# Shaping a minibinder against a PurE domain

A methionine sits in a long loop of the target, a PurE domain-containing protein from Candidatus Falkowbacteria. That loop offers a binder both hydrophobic side chains and backbone groups for hydrogen bonding. Every structure and binding outcome here is a computer prediction, not a measurement.

Target sequence: MQLKFHSVKLKTYCKGGMIMAQVLVIEGSRTDDKNTNILLKILCECNVDYRVDCASAHWYAGLIYADYIKKIKEKIIIFIGGMSPSAPGIISAILRNLNKHDTIVIGIPADKAARSAIEDLPMGTPVLMPGFNTTSVKHSIINGGLTAAKLALAQSNNELIRDGLSDWFLNKHRKKPIERIVLNDKGLIP

Starting binder, 64 residues: GPEEGYQLWLHIARTLKKAGALDREMLRNLLDQMTKYYSRAFGVSEEEARRKVARDLREIARER

A model of the two together, with the target as the first chain:
Amino acid sequence: MQLKFHSVKLKTYCKGGMIMAQVLVIEGSRTDDKNTNILLKILCECNVDYRVDCASAHWYAGLIYADYIKKIKEKIIIFIGGMSPSAPGIISAILRNLNKHDTIVIGIPADKAARSAIEDLPMGTPVLMPGFNTTSVKHSIINGGLTAAKLALAQSNNELIRDGLSDWFLNKHRKKPIERIVLNDKGLIP
Amino acid sequence: GPEEGYQLWLHIARTLKKAGALDREMLRNLLDQMTKYYSRAFGVSEEEARRKVARDLREIARER
């Protein structure tokens, strides 16, 4: 992706120079590019290092998406998208199964369907939605971007996000593996 | 389960507190989002859930 504002500064962030990214932005589809660019401008103005992927959970479903999320090293992930996306909840669930409990998923819904999908996520898959009480996409983008920027600053200080909270949760609240149900001779749950 | 999910929400709140991002607007945001989660996950009224979440968030806001 290429941003055209303050080209020298944006080229450095967009081209993934030698600087490690603090925030990963995942857009659901390329139709989100206009909204994503508003978000990227906020991150850039806040001096946040970021990178951007377009990765649909539907298109890359299953093992491909799990392998993608497994390789993410950023501790701050923003999902932005519409049309009732499964992705933010799936990202959160995969992170939990990988015991990456310090990685925060921020959801920016691009429409009502996406908002409902994030609001109604099942247990154990939290997705932070800054601007929860607004229906404005712009307000969701601004609140999400500013929240990510504050978290990125705290991550630069290094002690707040990683060490104190991750170790506590990792040792105490592991999720159980998949429960395999043994069926009876009729192929039913006994 | 529901308790693990709630602990993850509290973890997010503590992370925001330590990042200096747990201001009055974010506290209201978390109260509303976590109340909806708690009420659904534990099968209690939103009013009851709100009281529980408000207590827990108040405690986190006092942490260093």

The methionine is the target's M123. From the binder's first helix, W9 and I12 lie against the same loop, while T15 and L16 reach neighboring hydrophobic residues. From its second helix, N29 and Q33 hydrogen-bond to the loop's backbone, and K36 and R40 pair with acidic side chains. Each variant is compared with its parent, the best design so far.

## W9D, T15F and R40H

What happens when W9D, T15F and R40H come together? Computed binding falls sharply, and the variant has no reliable placement on the target. In the parent, W9 covers the target's P126, V127 and L128, T15 touches I104 and I161, and R40 pairs with D120. A charge on a hydrophobic patch, added bulk or a lost salt bridge could each be responsible.

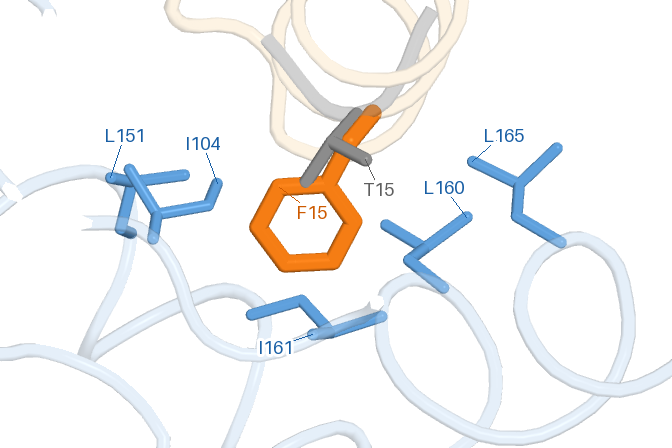
T15F overlaid on the parent's pose near target I104, L151 and I161, with the old side chain gray, the new one orange and target residues blue. Dashes in these pictures mark polar contacts in a single prediction; only those that persist from model to model count as bonds in the text.

## K18Q

Does K18Q, in the first helix, make a difference? Computed binding holds level, so the parent stays. Lysine rests against the target's L160, whereas glutamine finds no lasting partner, suggesting that this contact contributes little.

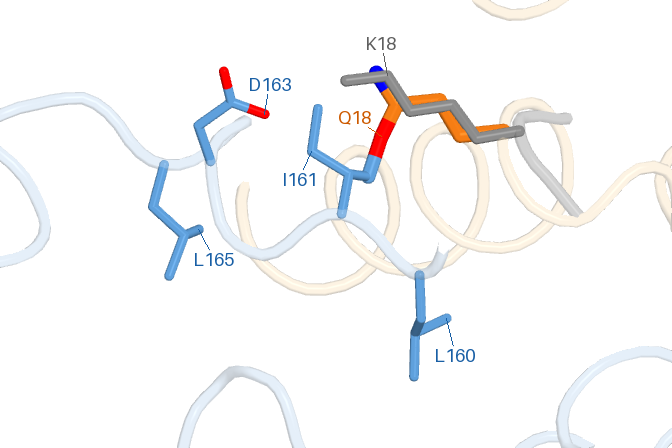
K18Q beside target L160, I161 and D163.

## E4P, T15A and Q33F

How do E4P, T15A and Q33F fare? They bring a predicted loss. P4 settles against the target's H173, but A15 only grazes I104. F33 leans on E119 and cannot make glutamine's hydrogen bonds to the backbone of V127 and M129. The binder's D23 also loses its salt bridge to target K150. Those missing bonds are plausible causes, though no substitution is tested alone.

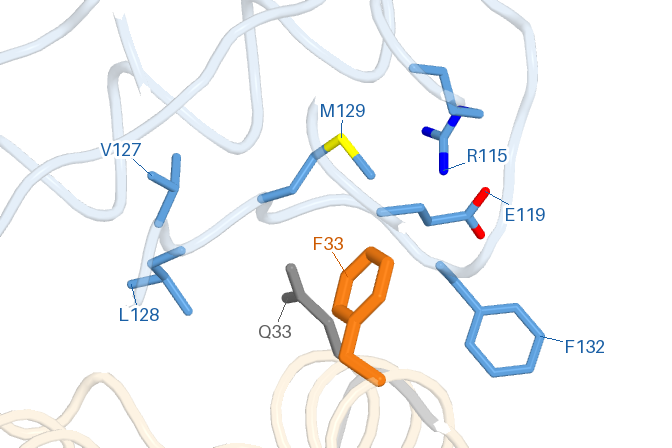
Q33F among target E119, V127, M129 and F132.

## A21G

What does A21G do in the loop after the first helix? Computed binding goes down. Alanine's methyl group lies against the target's K150, which glycine hardly reaches. Both the lost packing and glycine's greater flexibility may count.

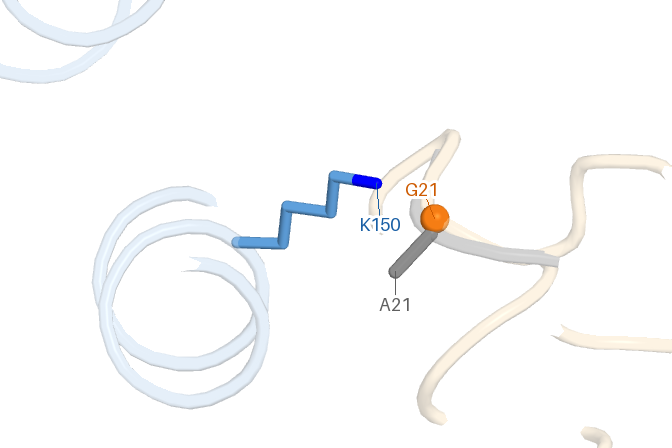
A21G next to target K150.

## P2V

Does P2V matter, so near the binder's N-terminus? The prediction is essentially unchanged, and proline stays. Both side chains contact the target's M123, so either small nonpolar group seems adequate.

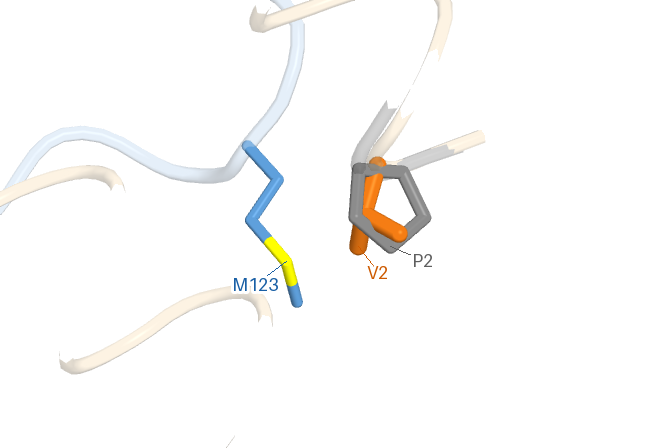
P2V next to target M123.

## T15L

What comes of T15L, midway along the first helix? Computed binding goes up, and this variant becomes the parent. Threonine touches the target's I104 and I161; leucine keeps I104 and exchanges I161 for D102. Leucine probably suits the hydrophobic surface of I104 better, and it is also the better helix former.

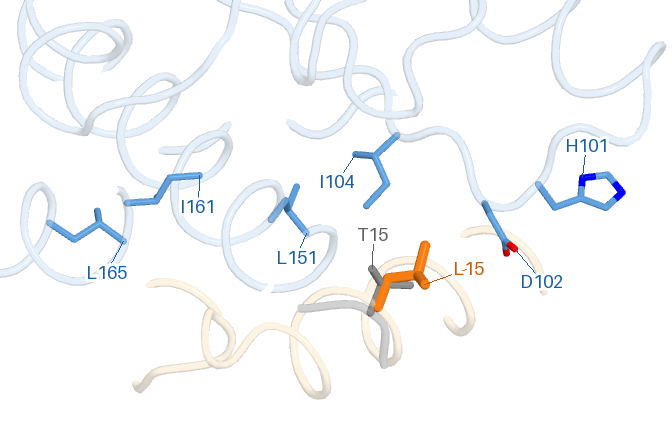
T15L among target D102, I104 and I161.

## W9R

How does the first helix respond to W9R? The predicted loss is large. Arginine keeps the target's P126 and reaches M123, hydrogen-bonding to its backbone, but gives up V127 and L128. The binder's Q33 also stops packing against target M129. A slender, charged side chain appears unable to replace the broad indole ring, which also fits the earlier variant containing W9D.

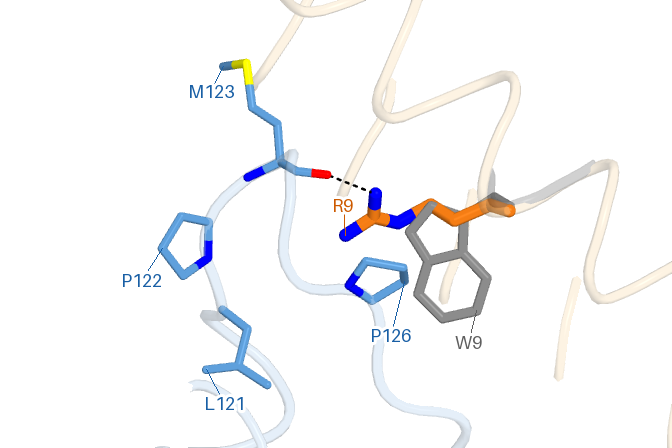
W9R near target M123 and P126, with the parent overlaid on the new pose.

## L8A

And what of L8A, one position earlier? It yields a predicted gain and is carried forward. Leucine contacts the target's R96, H101, G124 and P126, while alanine retains only R96 and P126. The contacts alone do not explain the gain, although a smaller side chain might let the helix sit more comfortably.

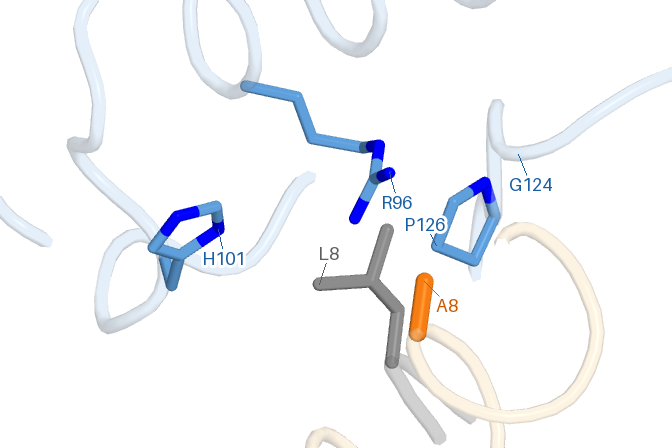
L8A among target R96, H101, G124 and P126.

## N29S, R40K and F42H

Where do N29S, R40K and F42H take the design? Computed binding rises, and all three enter the parent. Serine preserves asparagine's hydrogen bonds to the target backbone at M129, G131 and F132, without its packing on P130 and F132. K40 gives up the salt bridge to D120, and H42 brushes M123, where phenylalanine had no stable contact.

The binder's Y6 and W9 now pack against target M123, and W9 hydrogen-bonds to its backbone. This closer fit may explain the gain, which cannot be assigned to any one substitution.

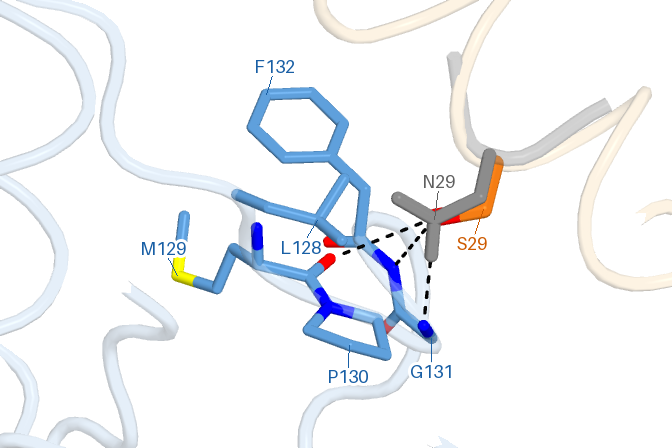
N29S beside target M129, P130, G131 and F132.

## M26I, Q33N and H42F

What follows from M26I, Q33N and H42F? Computed binding drops steeply. I26 keeps the target's T147 but loses P130, and F42 lacks histidine's faint contact with M123. N33, one carbon shorter than glutamine, no longer bonds to the backbone of V127 and M129. The binder's Y6 and W9 also leave M123. The shortened reach at 33 is a likely contributor, but the effects are entangled.

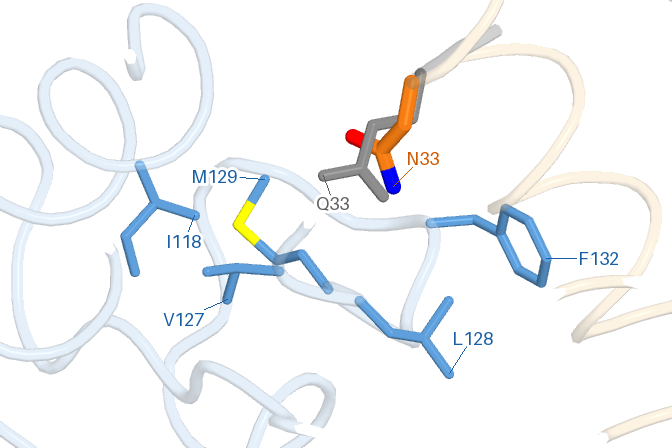
Q33N near target V127, M129 and F132.

## Y6N, L16M and K18R

How does the first helix take Y6N, L16M and K18R? The result is a predicted loss. N6 still meets the target's M123, and R18 only skims D163. M16 keeps L128 but loses L151, as does the binder's A19. Weaker coverage of this hydrophobic spot may be the cost, though the smaller side chain at 6 could also matter.

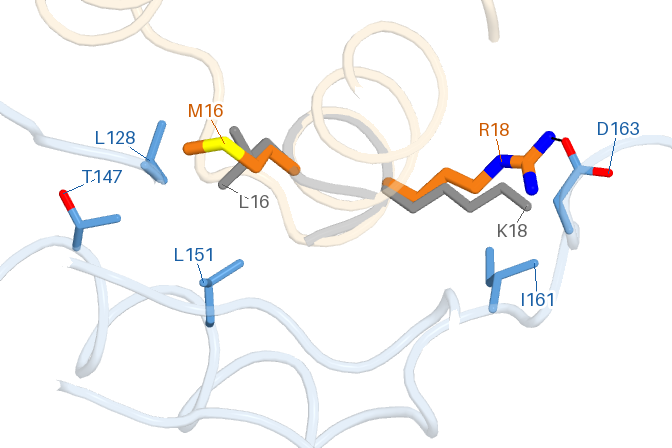
L16M and K18R near target L128, L151 and D163, with the parent overlaid on the new pose.

## G20H

Does G20H in the connecting loop change anything? Computed binding barely moves, and glycine is retained. Glycine has no consistent partner and histidine merely grazes the target's K150 and R162, so the ring seems to add little.

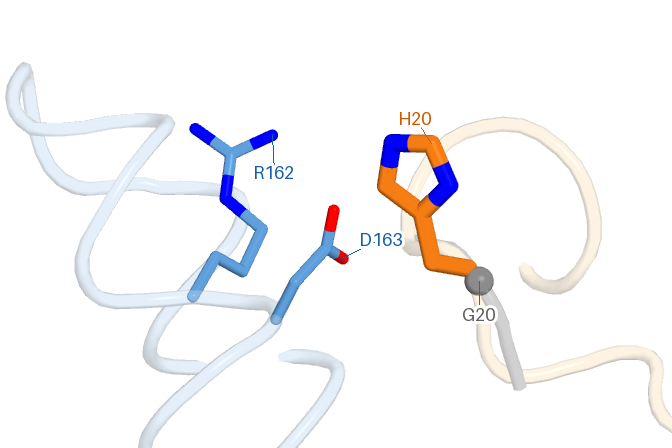
G20H near target R162 and D163.

## I12V, K36Y and Y37F

What is the effect of I12V, K36Y and Y37F? Together they lower computed binding. V12 still touches the target's P126. Y36 lies against E119 and F132 but forfeits lysine's salt bridge to E119. F37 keeps its packing on E119 and M123, yet lacks the hydroxyl that bonds to the backbone of I118. The binder's L16 also loses target L151. Packing may not compensate for the polar bonds, although the substitutions are not separated.

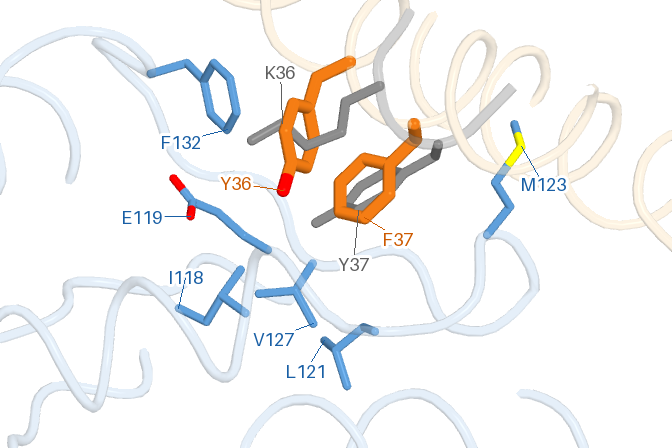
K36Y and Y37F among target I118, E119, M123 and F132.

## G20L, A21E and M26I

How do G20L, A21E and M26I play out? Computed binding declines. The binder shifts on the target, with L20 just reaching A154 and E21 grazing V182 instead of packing on K150. I26 loses methionine's packing on P130 and T147, and the binder's S29 loses its bond to the backbone of target M129. Changes around the connecting loop may thus unsettle the second helix.

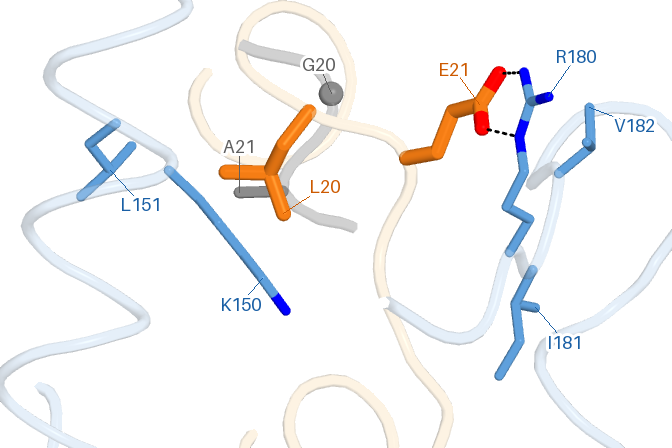
G20L and A21E near target K150, L151 and V182, with the parent overlaid on the new pose.

## G5M

What does G5M do near the start of the first helix? There is no clear predicted gain or loss, so the parent stands. Methionine packs against the target's M123 and G124, which glycine scarcely touches. Extra contact here apparently brings no net benefit.

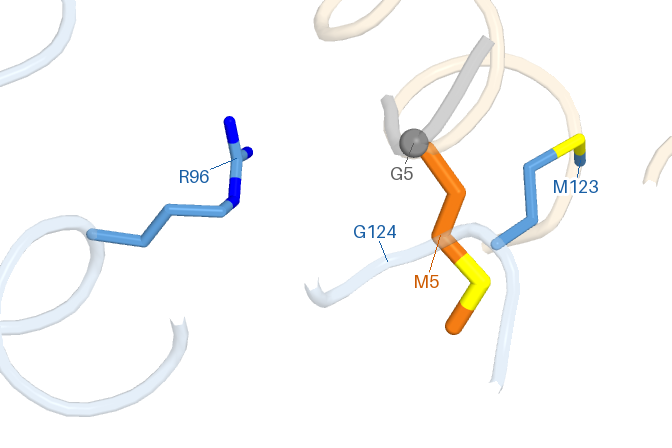
G5M beside target R96, M123 and G124.

## What this target wants

The best design carries L8A, T15L, N29S, R40K and F42H. Its predicted binding is far better than the starting design's, and its interface is modelled with confidence.

Final binder: GPEEGYQAWLHIARLLKKAGALDREMLRSLLDQMTKYYSKAHGVSEEEARRKVARDLREIARER

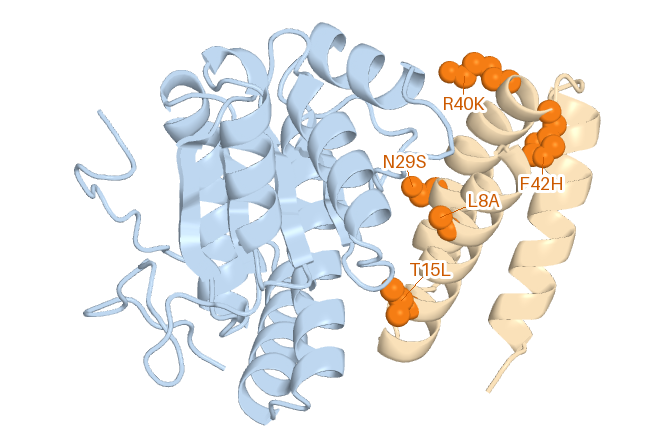
The final complex, with the target pale blue, the binder pale orange and side chains that differ from the start as orange spheres.

The predictions favor a first helix that covers the target's hydrophobic surface. That means tryptophan at binder position 9, spanning M123 and P126 to L128, and leucine at 15, against I104. Alanine beats leucine at 8 and glycine at 21, where it meets target K150. Evidence from combined substitutions also supports leucine at 16, bridging L128 and L151, and methionine at 26, against P130 and T147.

On the second helix, the predictions favor polar groups with suitable reach, though these too are only tested in combination. Serine at 29 and glutamine at 33 bond to the target loop's backbone, lysine at 36 pairs with E119, and tyrosine at 37 bonds to the backbone of I118.

The substitutions tried alone at binder positions 2, 5, 18 and 20 make little computed difference. The predictions argue against a charge at 9 or glycine at 21 and, less directly, against giving up the polar bonds at 33, 36 and 37.